Recognition of RsfS by an antibody Fv

A tryptophan on a strand of the actinomycete ribosomal silencing factor RsfS marked the binding site, with aromatic and acidic residues on the neighbouring helices and loops. All structures and binding effects described here were computed, not measured.

Target: MAATPEALTQARQAAAAADDKLATDIVAIDVSEHLALTDVFVIASAPTDRQVQAIVSGVEKKMHEVGVKPLRREGEREGHWVLLDFGDIVVHVMQAEDRMFYQLERLWKDCPRVPLEGLGAATSPGADEPEGEGEVGV

Starting design: VH: EVQLVQSGAEVKKPGSSVKVSCKASGGTSSFVAYSWVRQAPGQGLEWMGVIILAYDQANYAQKFQGRVTITADESTSTAYMELSSLRSEDTAVYYCARNNLPRRPFESWGQGTLVTVSS VL: NFMLTQPHSVSESPGKTVTISCTRSSGSIGSNSVQWYQQRPGSAPTTVIYENNKRPSGVPDRFSGSIDSSSNSASLTISGLKTEDEADYYCQSYDTSVSSRVFGGGTKLTVL

Folding the sequences together gives this model.
């Protein structure tokens, strides 16, 4: 099953809010074929805990403005890796070193990427274009 | 505070597999990682891999890739490490260690599980 | 891939100061945080330093950590040495290129 139009819209809104706060390496992954409750993962990076917290606040503010409240959040106090669960989407904001160490997105390497055109002003070279866009990992 | 209790010592033959468990008690967050670290007799610490409990996401040290499988059961707060194709040099104490995410210091260590591989 | 090299053993008298080095073979020591673990005989390790120079709650302030970019090394310094400090000490850092924690070979501290 593909992600719903609502989940895709929310994912793009969350990604845009993260980009506004200068997050890097922003990707969105359609995980709807592997998870029953979540359609899209949005993953973004920042170099410091303060920048991670700023991105988290920006994403939550944007989602609130569009009527979506988080179901849960984890790791916000420490600011190394924060999870925001909005139901249809889950947003991960991570310091870059933690993202590289845990390779969280590796399990969904073959999942379709959600296009995020126009985003990534602070994105690392070559990292902001989704690999395997339109491919389905079965 | 958080205690990690590992399964008991095991004696295995070369070529077989072992699966060690690590159960946490007293934890308040699902946003944790479990690492497996082994120590051969008289030797230093060797990191084997890590799993994120909430997402069943594992990463392995290159040396063990293909022989080790690390899994977790979030409902029981238990992590598992399975090492296959055992050899005599796999004789070691196997520790689990837990940290709050991300890569913060190991806050709790299990008591260790001795695995002896002998003919 | 890099290695962390520690001296095999160090010894010093009670009340004195000892420094245990941890040298990184390639890449900068400052690129990834360094932890230090204490392991007494027959026991699991415990953390005495994390993120280069921070102490967990309950670790005395006579334990300190530092980074030296010129020698590409981390150091654990124990001042006011006590007999209870006799243990093996391991440094640890991260190799993000292979998603691994890297341990030093360990240093046996003897308090004479």

Numbering runs sequentially along each chain. Binder residues are marked heavy or light, and all others belong to the target. Each variant was compared with the baseline, the best design up to that point.

1. Heavy p.Leu101Phe replaced a CDR-H3 leucine that lay against target Trp81 and Tyr102. This mutation was predicted to disfavor binding. No reliable pose emerged, so contacts could not explain the loss.

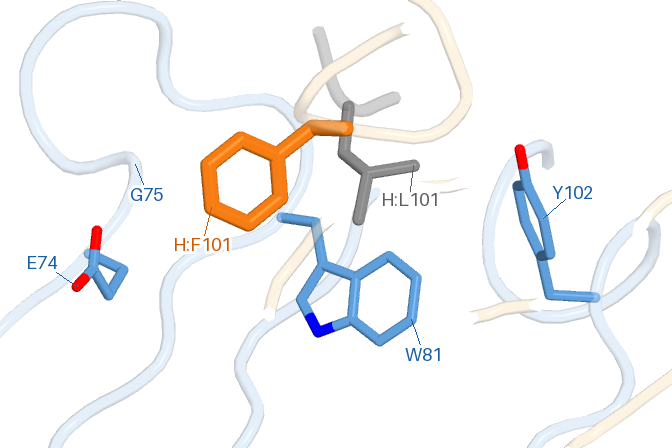
Heavy p.Leu101Phe near Trp81 and Tyr102, with the old side chain gray, the new one orange and target residues blue. In every panel, a dashed line is a polar contact in that particular model; only those that persist from model to model count as bonds in the text.

2. Heavy p.Leu101Trp put a larger ring in place of the same leucine, beside Trp81 and Tyr102. The computed effect on binding was detrimental. The pose was again uncertain, but the two results suggested limited room for an aromatic side chain.

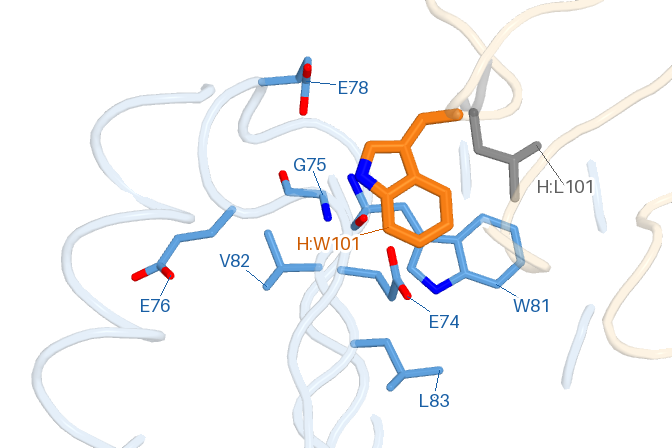
Heavy p.Leu101Trp with target Glu74, Glu78, Trp81 and Leu83.

3. Light p.Tyr94Leu changed a CDR-L3 tyrosine that rested on Phe101. The variant was predicted to engage the target far more tightly, and became the baseline. The leucine kept Phe101 and added Glu97, while heavy Arg104 gained packing against His80 and light Ser99 against Gln103. The smaller side chain may have let both chains settle closer to the target.

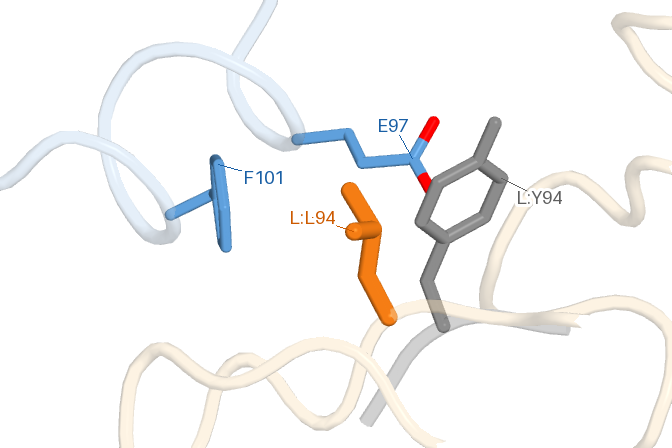
Light p.Tyr94Leu with target Glu97 and Phe101.

4. Heavy p.Tyr55Arg replaced a CDR-H2 tyrosine that nestled among Phe41, His92, Leu104 and Trp108 and hydrogen-bonded to His92. In the model, this mutation strongly disfavored binding. The variant could not be placed with confidence, but a charged group probably suited this largely hydrophobic pocket poorly.

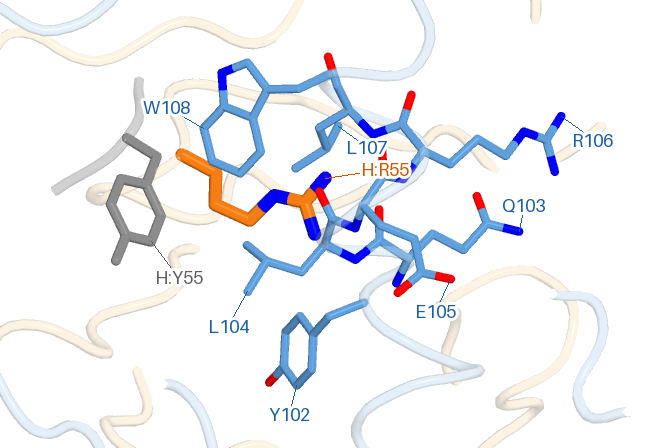
Heavy p.Tyr55Arg, laid onto the earlier design's pose, with target Tyr102, Leu104, Leu107 and Trp108.

5. Heavy p.Arg103Glu reversed the charge of a CDR-H3 residue that lay against Glu78 and formed a salt bridge with it. The predicted effect was detrimental. The glutamate still touched Glu78, so repulsion had probably replaced attraction, and new light-chain packing against Glu97 did not compensate.

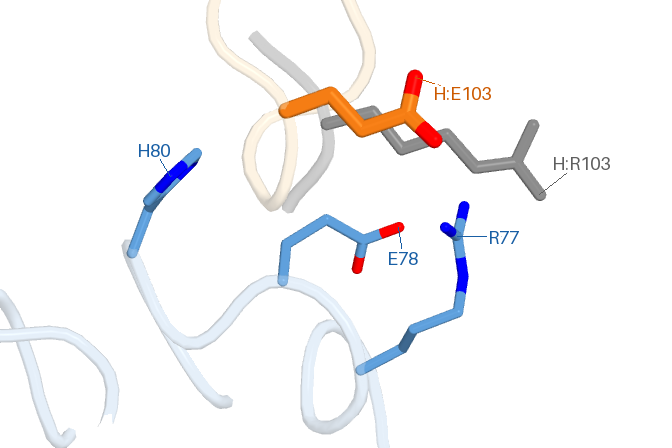
Heavy p.Arg103Glu with target Arg77, Glu78 and His80.

6. Heavy p.Arg104Tyr exchanged the next arginine, which leaned on His80 and formed a salt bridge with Asp98. This binder was expected to hold the target far less tightly than the baseline. The tyrosine found no lasting contact, although light Glu51 gained packing against His80. Loss of the charge pair was a likely cause.

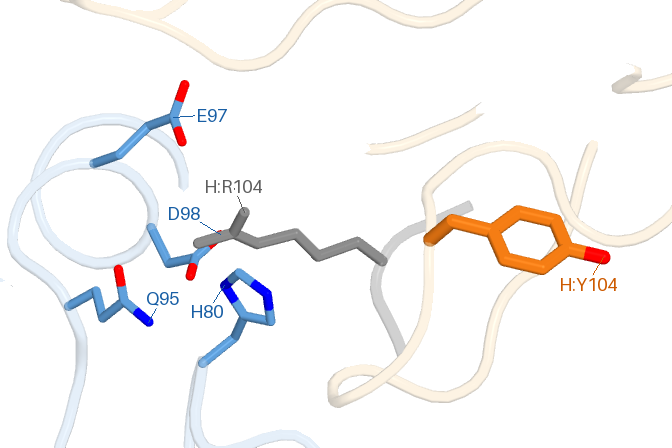
Heavy p.Arg104Tyr with target His80, Gln95, Glu97 and Asp98.

7. Heavy p.Arg104Thr substituted a short polar side chain for the same partner of His80 and Asp98. The mutation was computed to disfavor binding. The threonine only grazed Glu78, while heavy Arg103 gave up its packing there and formed salt bridges with Glu97 and Asp98. That partial replacement may explain why the penalty was smaller than with tyrosine.

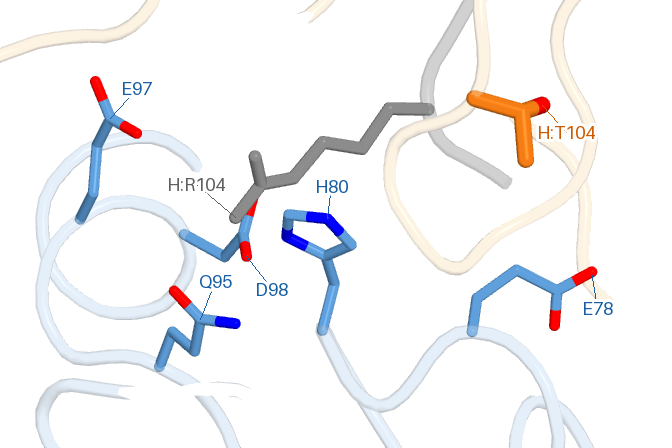
Heavy p.Arg104Thr with target Glu78, His80, Glu97 and Asp98.

8. Heavy p.Tyr55Ile + p.Gln57Ile altered the pocket tyrosine bonded to His92 and a glutamine that touched Leu107 and Trp108. Their modelled effect was strongly detrimental. Heavy Ile55 met Trp81 instead of the pocket, heavy Ile57 lay on Leu104 and Leu107, and heavy Asn99 lost a hydrogen bond to Tyr102. The vacated pocket was a plausible cause, although neither mutation was tested alone.

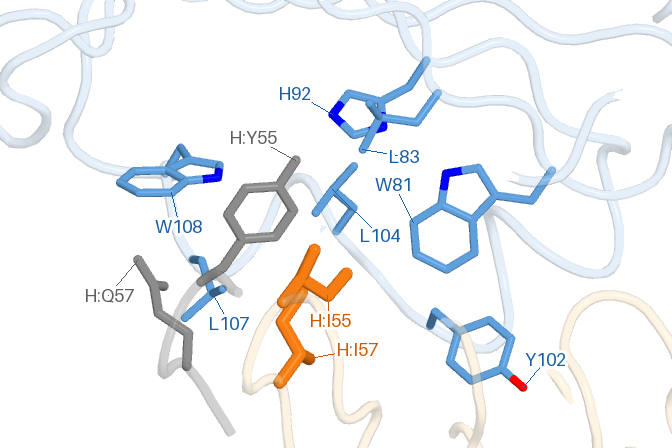
Heavy p.Tyr55Ile + p.Gln57Ile with target Trp81, His92, Leu104, Leu107 and Trp108.

9. Heavy p.Ala54Ile + p.Gln57Met altered an alanine with no stable target contact and the same glutamine beside Leu107 and Trp108. The binder bearing both was predicted to engage the target more tightly, and became the baseline. The isoleucine brushed Arg72 and Leu83, and the methionine lay along Leu104, Arg106 and Leu107. Heavy Ser30 gained a hydrogen bond to Arg72, and light Asn32 gained packing against Glu97. A flexible nonpolar chain may have suited the helical leucines, but the credit belonged to the pair.

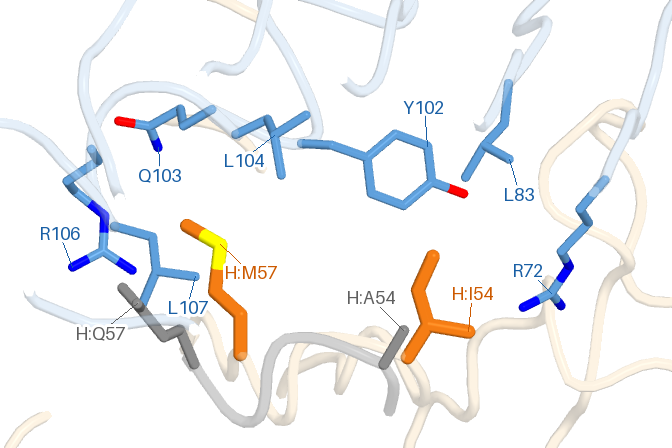
Heavy p.Ala54Ile + p.Gln57Met with target Arg72, Leu83, Leu104, Arg106 and Leu107.

10. Light p.Glu51Tyr replaced a CDR-L2 glutamate that touched His80 and hydrogen-bonded to it. The mutation was predicted to disfavor binding. The tyrosine kept both interactions, so its own contacts did not explain the result. Amid gains elsewhere, packing was lost between heavy Arg104 and His80, heavy Ile52 and Trp81, and heavy Pro102 and Glu78, perhaps because the ring disturbed the fit.

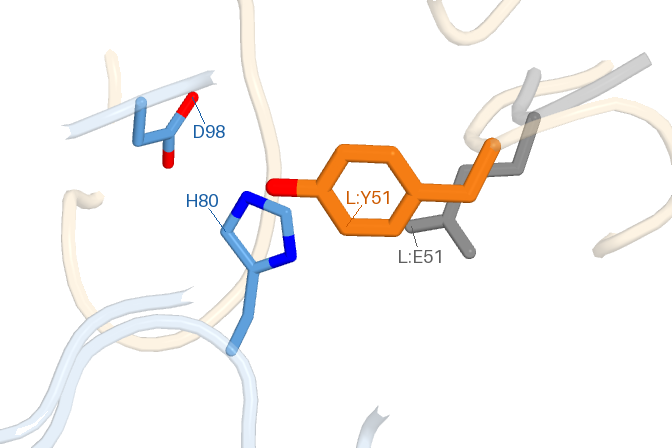
Light p.Glu51Tyr with target His80 and Asp98.

11. Heavy p.Ala33Phe enlarged a CDR-H1 residue that just reached Tyr102. The computed effect was strongly detrimental. The ring contacted Trp81 and Tyr102, but heavy Ile52 lost Trp81 and heavy Leu101 lost Tyr102. It apparently competed for a surface that its neighbours already covered.

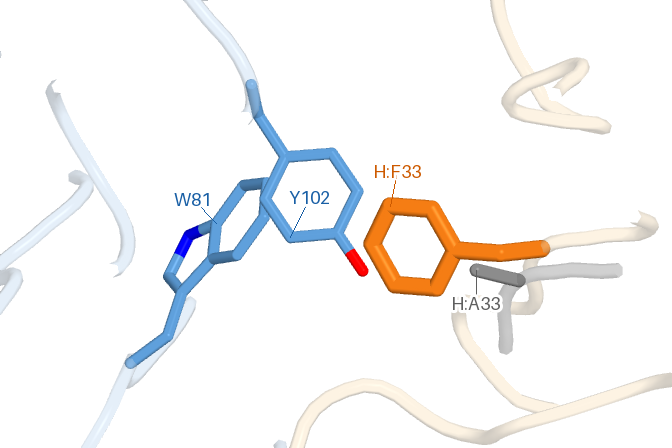
Heavy p.Ala33Phe with target Trp81 and Tyr102.

12. Heavy p.Leu101Phe was made again on the current baseline, where the leucine still met Trp81 and Tyr102. This binder was expected to engage the target far less tightly. The phenylalanine lay against Glu78 instead, and hydrogen bonds from heavy Asn99 to Tyr102 and heavy Arg104 to Gln95 disappeared. The ring probably could not fit the leucine's space.

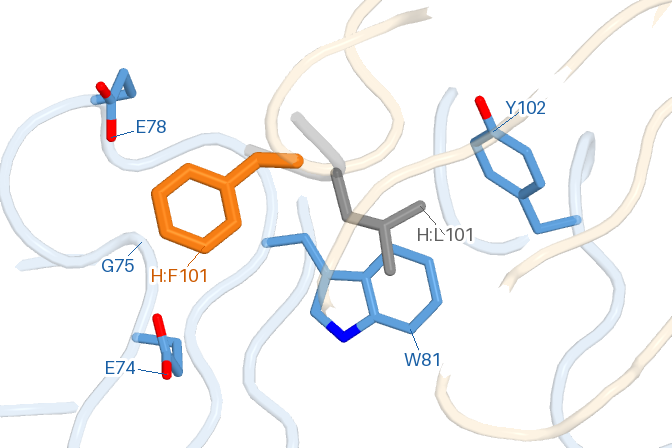
Heavy p.Leu101Phe with target Glu78, Trp81 and Tyr102.

13. Heavy p.Ser30Arg + p.Arg103Tyr replaced the serine bonded to Arg72 and the arginine that lay on Glu78, near the like charge of Arg77. Together they strongly disfavored binding in the model. The new arginine had no consistent partner, the tyrosine scarcely reached Glu78, and heavy Ile52 lost Trp81. Either mutation could have been responsible, since each removed a group suited to its charged partner.

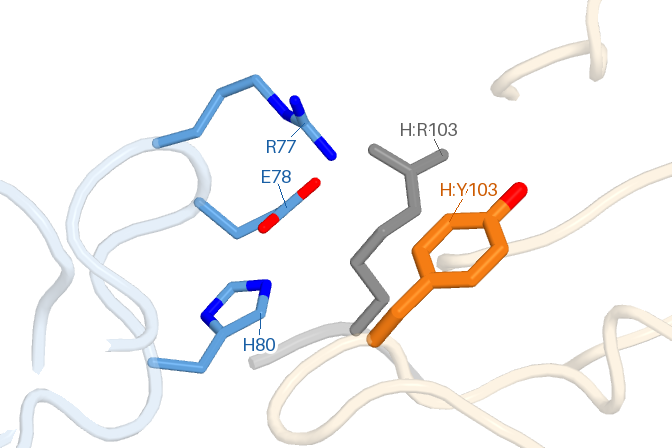
Heavy p.Arg103Tyr with target Arg77, Glu78 and His80.

14. Heavy p.Ile52Tyr changed a CDR-H2 isoleucine seated against Trp81 and Tyr102. The predicted effect was strongly detrimental. The tyrosine retained only Tyr102, and the binder shifted. CDR-H1 gained contacts with Glu74 and Gly75, while heavy Trp47 lost Phe101, heavy Met57 lost Leu104 and heavy Asn59 lost its bond to the Tyr102 backbone. The added bulk probably pushed the binder away from the helical surface.

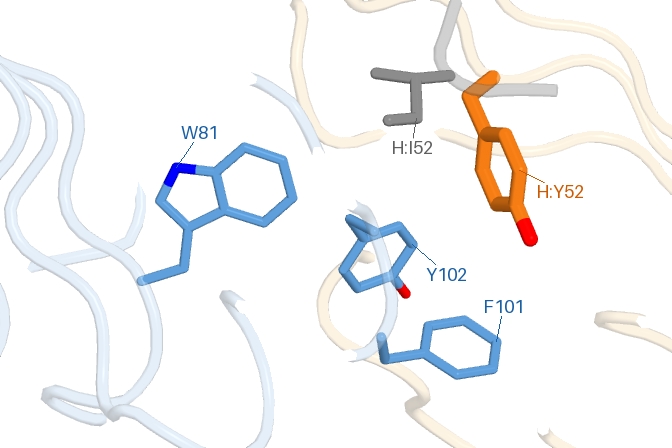
Heavy p.Ile52Tyr with target Trp81, Phe101 and Tyr102.

15. Heavy p.Pro102Ser replaced a CDR-H3 proline that rested on Gly75 and Glu78. The variant was predicted to engage the target more tightly, and became the baseline. The serine touched Gly75 and Trp81 and hydrogen-bonded to the backbone of Gly75, Gly79, His80 and Trp81. Its hydroxyl and amide hydrogen, both absent from proline, probably suited this exposed main chain.

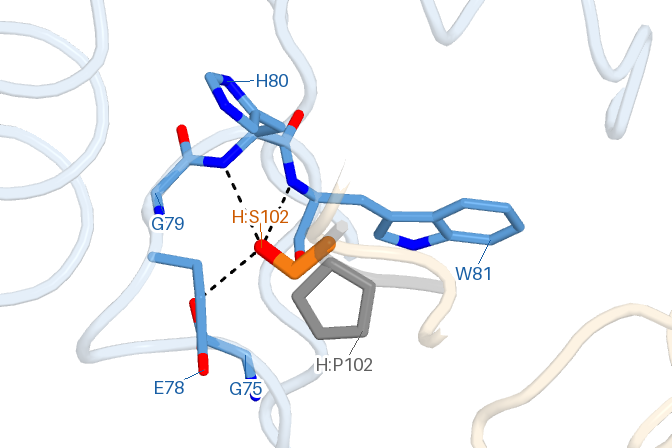
Heavy p.Pro102Ser with target Gly75, Glu78, Gly79, His80 and Trp81.

The best design overall carried light p.Tyr94Leu and heavy p.Ala54Ile + p.Gln57Met + p.Pro102Ser. Its interface was modelled with confidence, and its predicted binding was far better than that of the starting design.

Final design: VH: EVQLVQSGAEVKKPGSSVKVSCKASGGTSSFVAYSWVRQAPGQGLEWMGVIILIYDMANYAQKFQGRVTITADESTSTAYMELSSLRSEDTAVYYCARNNLSRRPFESWGQGTLVTVSS VL: NFMLTQPHSVSESPGKTVTISCTRSSGSIGSNSVQWYQQRPGSAPTTVIYENNKRPSGVPDRFSGSIDSSSNSASLTISGLKTEDEADYYCQSLDTSVSSRVFGGGTKLTVL

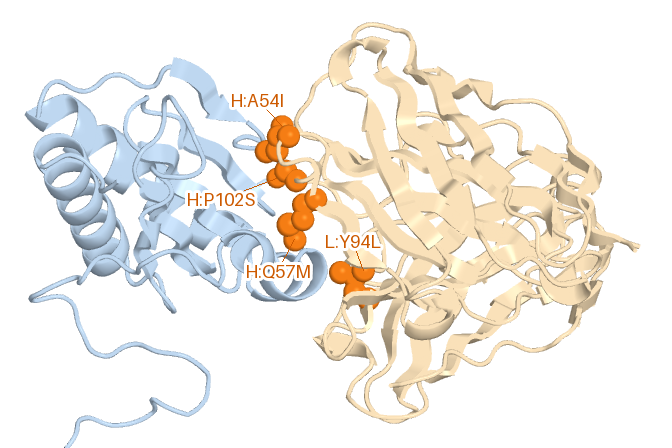
The whole final complex, with the target pale blue, the binder pale orange and side chains that differ from the start as orange spheres.

On the hydrophobic surface, the predictions favored medium-sized aliphatic side chains against the target's rings: heavy Ile52 and Leu101 on Trp81 and Tyr102, and light Leu94 on Phe101, with heavy Ala33 left small. The pocket at His92, by contrast, preferred the ring and hydrogen bonding of heavy Tyr55. Nearby, nonpolar heavy Ile54 and Met57 were favored as a pair.

On the polar surface, they favored a small hydrogen-bonding residue at heavy 102 for the loop backbone, arginines at heavy 103 and 104 for Glu78, Glu97 and Asp98, and light Glu51 beside His80. They argued against removing those charges, replacing the pocket tyrosine, or crowding Trp81 and Tyr102 with aromatic rings at heavy 33, 52 or 101.